# A helical minibinder against a bacterial DAGKc domain-containing protein

The surface covered by this binder was a broad patch of helices, strands and loops on a bacterial DAGKc domain-containing protein. It was largely greasy, with charged and polar side chains scattered through it.

The target sequence: MKALLIVNPSAGGEQAKEYEQQAKEKLAMFFDEVEVKHTKEAGDATQFASEAVGVFDSVFAMGGDGTVNEAISGLAPHDHRPNFGFFPLGTVNDLARALAIPLDPQEAIDTFDIAHSRPIDIGQINDEYFMNVVAIGMIPAAINNVEVEEKTKLGKMAYFVSGLREVRKNESHQFDVALTAADETKQLSIESSTLIIGSSNSVGGFESLLPKASTKDGKLHLIYLKDSNLWETIKSIPELLKGVTESNEVLGYETFEKAEISLKGNTSIETNVDGDAGPELPVTIQLLPQHLTVYCGEEKNEETHSLRAEKQS

The starting binder, with 63 residues and three helices: SREEDIRRRMPKLYKLLGKKIKKKGISTADAMVAFAVLDEIYMKALDSDEPDEVIEELKEILS

Structure prediction before any mutation:
């Protein structure tokens, strides 16, 4: 078996070369051949991953969210997709947490096991791909907090929208939204400042208690802000932090497999895709269910344990 | 100005929300919703007759 390891040598700080060598050695325990390619500029990981199709049995990315997303985007268009894995470097990654991959680079390498994998859904927005989230609309009050770490998606989101810090009244946008599920299409007119679209890869949303049976729901999730009064909106925050997952007085909620989203009027809005700048409206967003098989960590029960239970299993 | 005062006090609230999100382990999508709600509150507070009460309530919720 052959593995390709795509490395962003600029990620991971001073220890990056050591992590790269250790990852190569770990992969050599499972693969007969391990080839390493280093990225030099944006788009390289996509190109290397795309060229690996039909040549390598597995593709690995070592870097931050940008490198991982580029590699996945290189695989996603192909019918025959090698298994994918990654070793996160210095970046908080929802995908790593959803797959039980340690965020510590050394631990992620040490615990890698070819026997642990699962399919993931991939989102598509126009000709681009996303794993976790699309945001549409402005966060009109840009955050002036420079202490938000750039390495987090929340920090990147805040910095991205800060270029739009002009004091504007929070204008609700008029969205035309067509949602398709089970071959039926629902037309919506949504007046909102913000639309958020999340994938099932955001496992453990506001609540970590999922039914067992790890069946992907095969849906994308639309959440949007409703117009509500100030105090009702303030009081919604504690519920949001507990994991509210259905419509209420402050939030609209819908599920879909495909969406067409446009803005009424002459103004266009950029999207944010997995923390980076995305296409402008209009967009088509769809789910590619179980589109990629990804090496994952071992899921553990939190502490259901007794000596008797172990013997009876 | 009133607007300038609110703008000065809001960054701490975003930081408190970020810390609370990290502590609870909330997904990025759900965290974005929470920040979008806080943005909506901020914009409404700019037009509110009770901006000090809004900020104090948010501090209590986010502490």

Every structure and binding outcome here was computed, and none was measured in an assay. At each step, a script introduced mutations into the best design so far. Mutations always refer to the binder, and residues numbered above 63 belong to the target.

## 1. I21V+Y42W

We began with Ile21 in helix 1, which grazed the target's Leu241, and Tyr42 in helix 2, which had no lasting contact. The I21V+Y42W variant, set against the starting design, was predicted to be a weaker binder.

Neither new side chain settled against the target, although binder Phe35 reached Met157. The contacts offered little explanation, and both mutations were dropped.

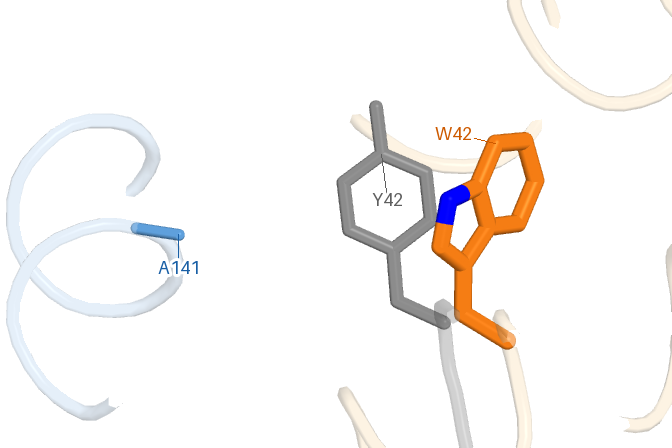
Y42W near target Ala141, with the old side chain gray, the new one orange and target residues blue. These views use one predicted model apiece and draw its polar contacts as dashes; the text counts only contacts that most of the models share.

## 2. A34L+A45I

Two alanines in helix 2 came next, Ala34 brushing Leu240 and Ala45 brushing Leu230. Given A34L+A45I, the model expected improved binding, and this became the best design so far.

Leu34 rested against Leu240 and Leu241, while Ile45 still only skimmed Leu230. Binder Val37 moved from Leu240 to Ile237. The leucine probably filled hydrophobic space beyond alanine's reach, though the mutations were never tried apart.

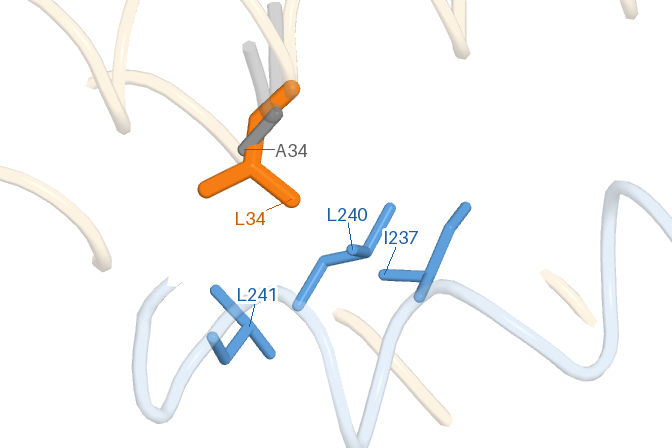
A34L beside target Ile237, Leu240 and Leu241.

## 3. R7G+D30I+V33M

Arg7 in helix 1 had no regular partner. In helix 2, Asp30 hydrogen-bonded to the backbone of Ser202, Gly204 and Val244, and Val33 touched Ile196, Ile223, Val244 and Leu251. With R7G+D30I+V33M in place, the binder appeared in the model to outbind the best design so far, and all three mutations were carried forward.

The pose shifted. Ile30 lay against Phe206, Met33 exchanged Val244 for Tyr224 and Leu240, and Gly7 grazed Met157. Binder Glu3 gained a salt bridge to Arg165. Burying an aspartate is costly, so a hydrocarbon may have suited this spot better despite the lost hydrogen bonds.

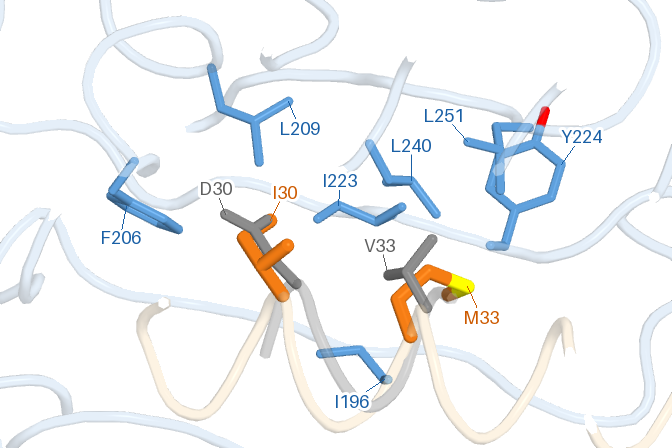
V33M and D30I among target Ile196, Phe206, Ile223, Tyr224, Leu240 and Leu251.

## 4. E3D+L34V+L58F

Glu3 paired with Arg165, Leu34 contacted Ile237, Leu240 and Leu241, and Leu58 in helix 3 leaned on Ile234. E3D+L34V+L58F, compared with the best design so far, produced much looser predicted binding and was discarded.

Asp3 kept the salt bridge, but Val34 held only Leu240. Phe58 added Ile237, while binder Ile41 lost Leu230. Valine's short reach and poorer fit in helices may have hurt, as may crowding by the new ring.

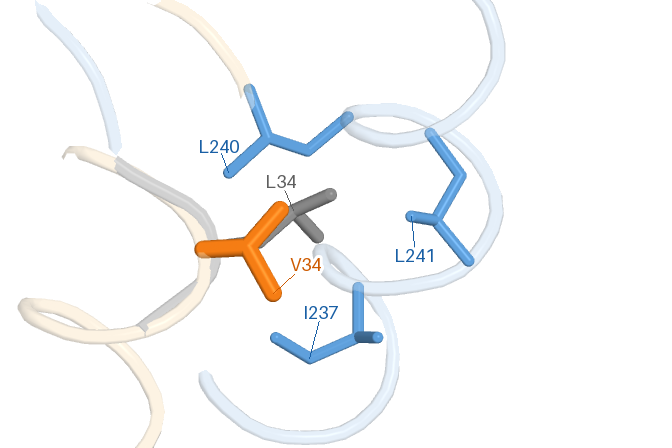
L34V facing target Ile237, Leu240 and Leu241.

## 5. I41A+K44L

Further along helix 2, Ile41 sat on Leu230, Thr233 and Ile234. Lys44 formed a salt bridge with Asp227, hydrogen-bonded to the Ser228 backbone and touched Asn229 and Leu230. For I41A+K44L, the predicted outcome was a loss of affinity, so neither was kept.

Ala41 scarcely reached the old partners. Leu44 touched Leu230 and Thr233 but could offer the loop no polar bonds, a plausible cost.

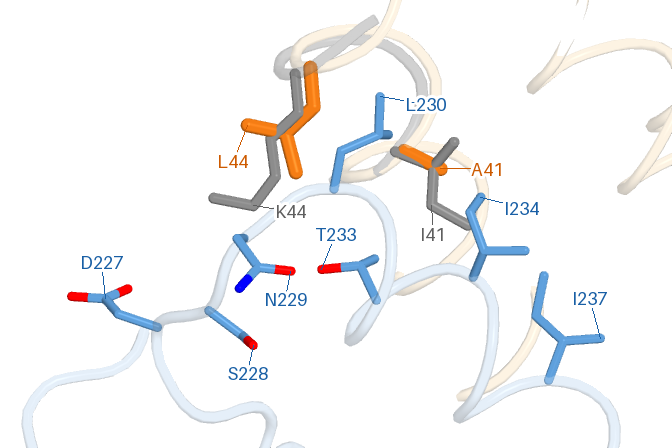
K44L and I41A beside target Asp227, Ser228, Leu230, Thr233 and Ile234.

## 6. K20Y+V37G+K44V

Lys20 in helix 1 lay on Leu241, Val37 lay on Ile237, and Lys44 held the Asp227 loop. The K20Y+V37G+K44V variant was predicted to be a far weaker binder than the best design so far, which stayed in place.

The model could not position it reliably, leaving no contacts to read. Glycine may have loosened helix 2, and valine could not replace lysine's polar bonds.

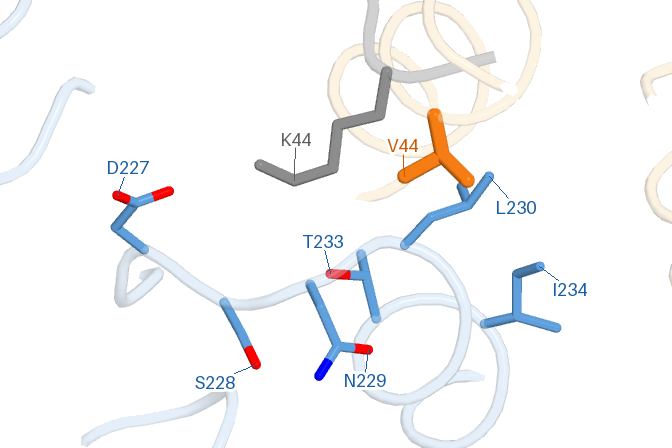
K44V laid onto the earlier design's pose, near target Asp227, Ser228 and Leu230.

## 7. L17M+M32Y

Leu17 in helix 1 had no stable target contact, and Met32 in helix 2 touched Val133 and Ile139. Given L17M+M32Y, the model expected essentially unaltered binding, and neither mutation was adopted.

Met17 reached Ile237, and Tyr32 spread over Val133, Ala135, Ile143 and Ile196. There seemed to be room for a ring, but extra contact brought no evident benefit.

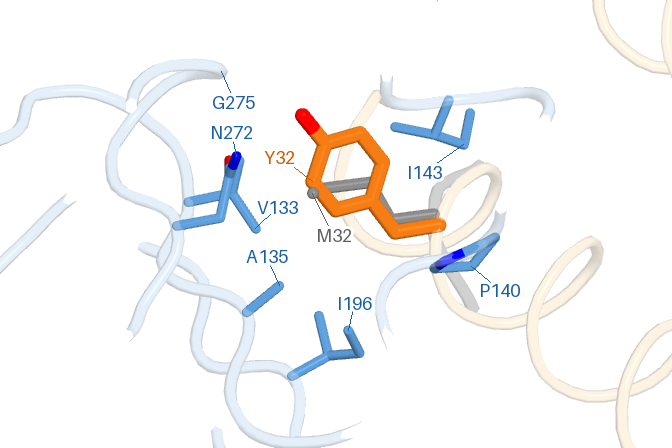
M32Y near target Val133, Ala135, Ile143 and Ile196.

## 8. K20F+M32I

This step altered Lys20, on Leu241, and Met32, on Val133 and Ile139. With K20F+M32I in place, the modelled binder appeared to match the best design so far, without replacing it.

The pose moved, with Phe20 still on Leu241 and Ile32 now on Ala135 and Ile196, while binder Leu34 lost Leu241. Position 32 apparently accepted several hydrophobic shapes.

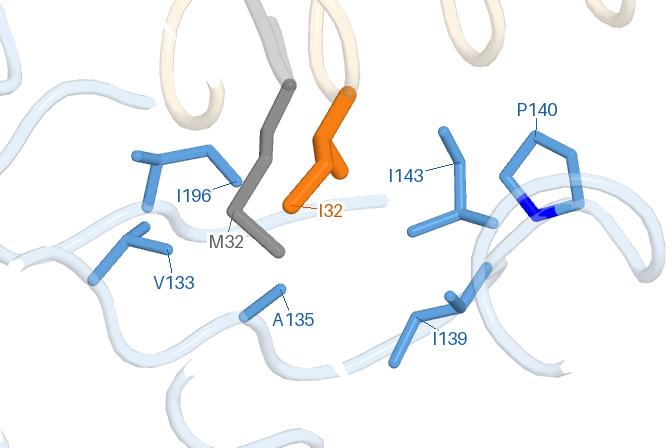
M32I near target Val133, Ala135, Ile139 and Ile196.

## 9. I41Q+L62A

Ile41 nestled against Leu230, Thr233 and Ile234, while Leu62, at the end of helix 3, grazed Ile237. I41Q+L62A produced much looser computed binding than the best design so far and was set aside.

Gln41 lost Ile234, and Ala62 came away from the target. An amide may have been costly in such greasy surroundings, though trimming Leu62 could also have weakened the binder's own packing.

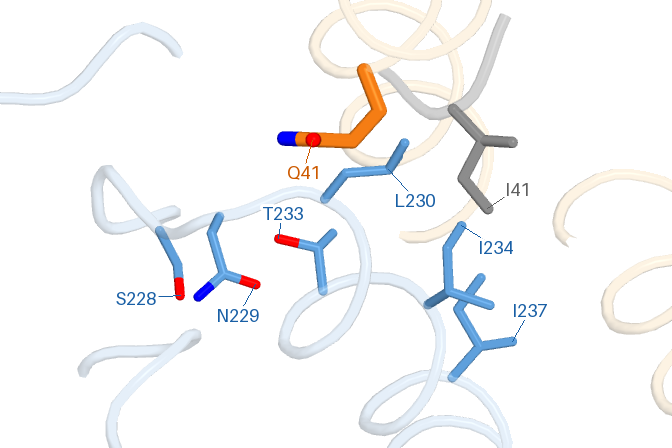
I41Q against target Leu230, Thr233 and Ile234.

## 10. P11A+M33T+L62F

Pro11 in helix 1 touched Met157, Met33 lay among Ile196, Ile223, Tyr224, Leu240 and Leu251, and Leu62 skimmed Ile237. For P11A+M33T+L62F, the prediction was no real change in affinity, and the best design so far stood.

Ala11 lost contact, Thr33 retained Ile223, Leu240 and Leu251, and Phe62 settled on Ile237. Either methionine's length was dispensable or the phenylalanine compensated.

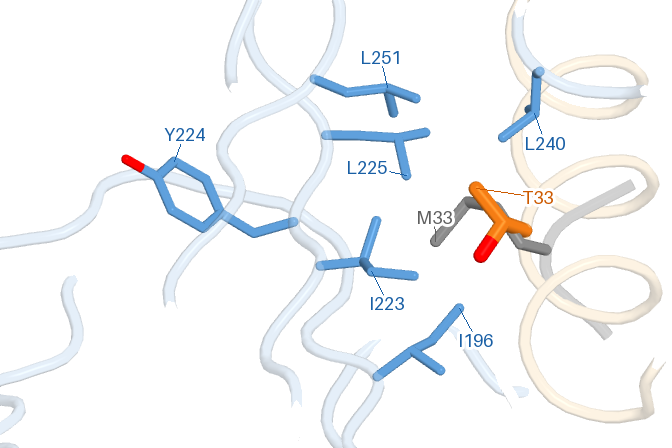
M33T among target Ile196, Ile223, Leu240 and Leu251.

## 11. I41A+V54A

Ile41 and helix 3's Val54 shared Leu230 and Ile234, with Ile41 also touching Thr233 and Val54 touching Trp231. The I41A+V54A variant was predicted to be about equivalent to the best design so far and was not retained.

Ala41 made only glancing contacts and Ala54 lost Ile234, but binder Val37 and Ile45 picked up Thr233 and Leu230. Since alanine was tolerated at 41, suspicion for step 5 fell on K44L. Step 9's glutamine looked like a problem of polarity or fit, if it was the cause.

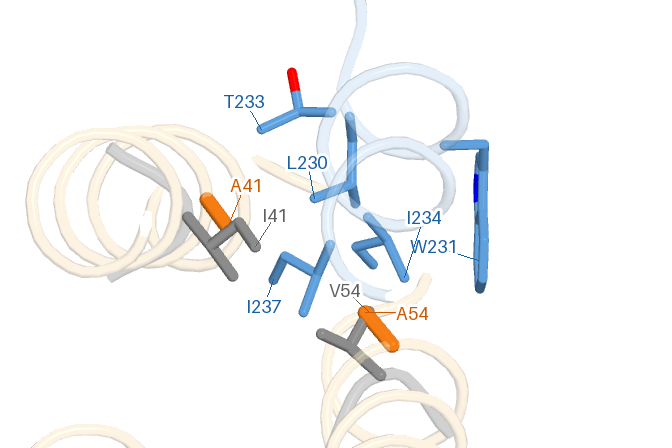
V54A and I41A beside target Leu230, Trp231, Thr233 and Ile234.

## 12. P11A+A29G+F35Q

Pro11 rested on Met157. In helix 2, Ala29 brushed Val133, Ile196 and Gly198, and Phe35 touched Ala142. Given P11A+A29G+F35Q, the model expected much the same binding, so nothing was carried forward.

Ala11 met Leu154, Gly29 made a backbone-to-backbone hydrogen bond with Ser202, and Gln35 touched Ile143. The ring at 35 did not seem essential.

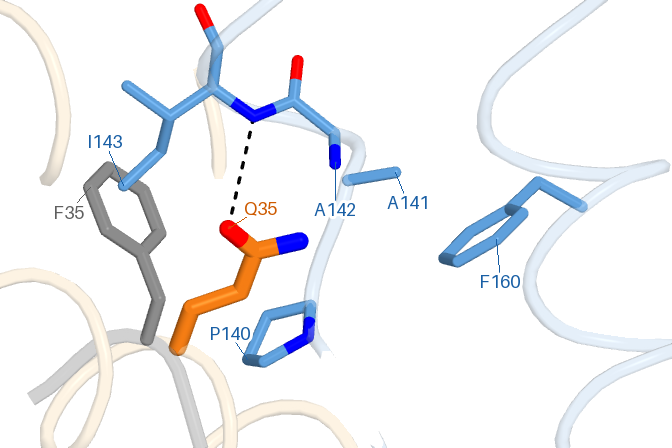
F35Q near target Pro140, Ala142 and Ile143.

## 13. K15R+Y42F+K44Q

Lys15 in helix 1 had no settled partner, Tyr42 now lay on Met157 and Val161, and Lys44 bonded to Asp227 and Ser228. With K15R+Y42F+K44Q in place, predicted binding roughly matched that of the best design so far, which was kept.

Arg15 formed a salt bridge with Glu149, and Phe42 preserved the ring's contacts. Gln44 lost the Asp227 bridge but hydrogen-bonded to the backbone of Ser228 and Leu230. Unlike leucine or valine, glutamine could donate hydrogen bonds, which perhaps mattered more than charge.

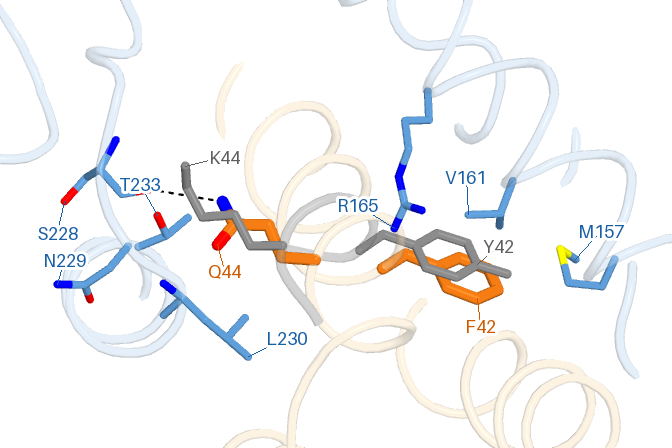
K44Q and Y42F with target Met157, Val161, Ser228 and Leu230.

## 14. S27I+M32I+L34F

Ser27, in the loop before helix 2, touched Ser202 and Phe206. Met32 contacted Val133 and Ile139, and Leu34 contacted Ile237, Leu240 and Leu241. S27I+M32I+L34F produced far looser predicted binding than the best design so far and was abandoned.

No trustworthy arrangement emerged. M32I had been tolerated in step 8, so the likelier causes were a disturbed helix start at 27 or an oversized ring at 34.

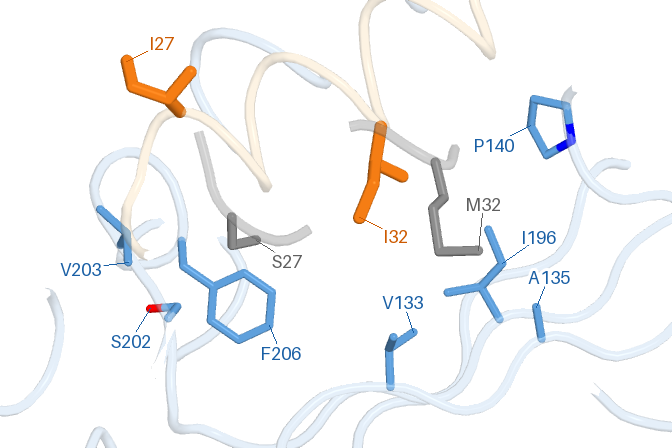
S27I and M32I laid onto the earlier design's pose, near target Val133, Ile196, Ser202 and Phe206.

## 15. M33R+E40Q

Met33 occupied the hydrophobic pocket around Ile223. Glu40, also in helix 2, paired with Arg168 and touched Leu225 and Thr233, while sitting near the like-charged Asp227. For M33R+E40Q, the predicted outcome was a large loss of affinity, and both were rejected.

The binder shifted, Arg33 kept only Ile223 and Leu240, and Gln40 hydrogen-bonded to the Lys226 backbone. A charge in a greasy pocket was a likely penalty, possibly compounded by losing the Arg168 salt bridge.

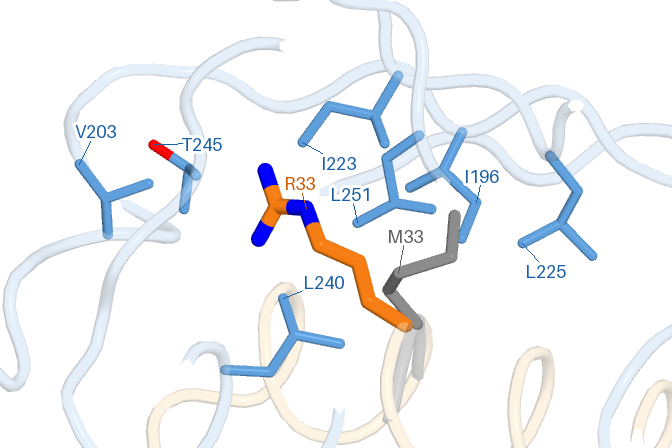
M33R among target Ile196, Ile223, Leu240 and Leu251.

## 16. E3K+I30V+D39N

Glu3 paired with Arg165, Ile30 rested on Phe206, and Asp39 in helix 2 touched Leu164. The E3K+I30V+D39N variant was computed to be about as good a binder as the best design so far and did not displace it.

Lys3 had no lasting partner, Val30 touched Gly205 and Phe206, and Asn39 moved to Met138. The Glu3 salt bridge seemed expendable, and valine apparently sufficed at 30.

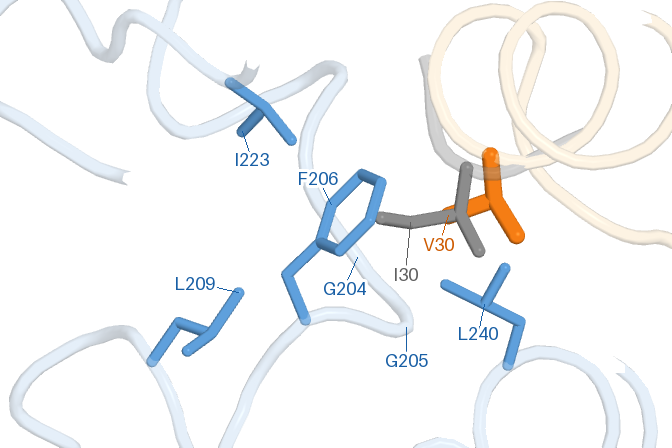
I30V beside target Gly205 and Phe206.

## 17. I30W+F35N+Y42I

Along helix 2, Ile30 touched Phe206, Phe35 touched Ala142, and Tyr42 covered Met157 and Val161. Given I30W+F35N+Y42I, the model expected greatly diminished binding, and none was kept.

Trp30 left Phe206 for Leu209, Leu210, Ile223, Val244 and Leu251, while Asn35 met Val148 and Ile42 met Leu164. Tryptophan's bulk may have disturbed the fit despite its wide reach, but losing both aromatic rings could also have contributed.

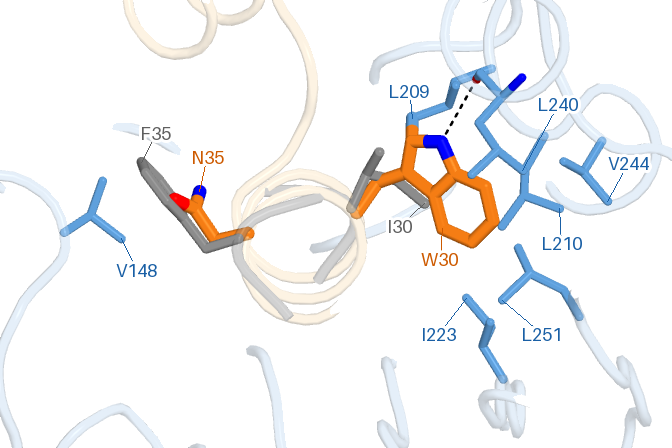
I30W and F35N with target Val148, Leu209, Leu210, Ile223, Val244 and Leu251.

## What this target wanted

The best design overall came from step 3 and carried R7G+D30I+V33M+A34L+A45I. It was predicted to bind better than the start, with a confidently modelled interface.

The final sequence: SREEDIGRRMPKLYKLLGKKIKKKGISTAIAMMLFAVLDEIYMKILDSDEPDEVIEELKEILS

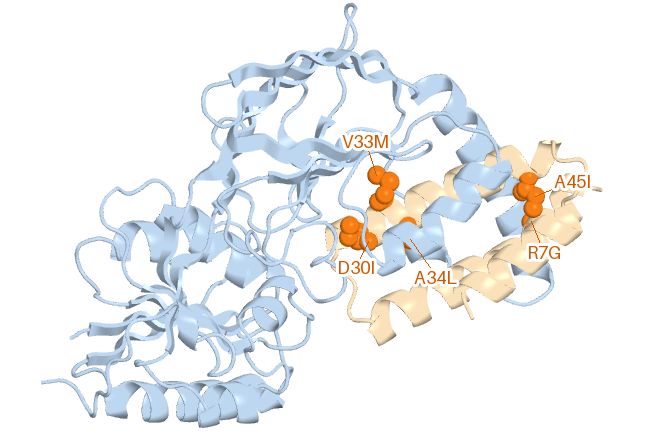
The whole final complex, with the target pale blue, the binder pale orange and the side chains that differ from the start as orange spheres.

Because mutations always came in groups, the lessons for single positions remained inferences. The predictions favored an interface carried by helix 2, with isoleucine or valine at 30 against Phe206, an uncharged residue at 33 in the Ile223 pocket, and leucine at 34 against Ile237, Leu240 and Leu241. Val37 and a nonpolar residue at 41 continued that stripe, while helix 3 covered Trp231 and Ile234.

Beside it, the predictions favored a hydrogen-bond donor at 44 for the Ser228 backbone, tyrosine or phenylalanine at 42 over Met157 and Val161, and possibly glutamate at 40 for Arg168. Position 32 accepted varied hydrophobic side chains.

The choices to avoid were those found in designs with weaker predicted binding: tryptophan at 30, arginine at 33, valine or phenylalanine at 34, glycine at 37, glutamine at 41 and purely hydrophobic side chains at 44.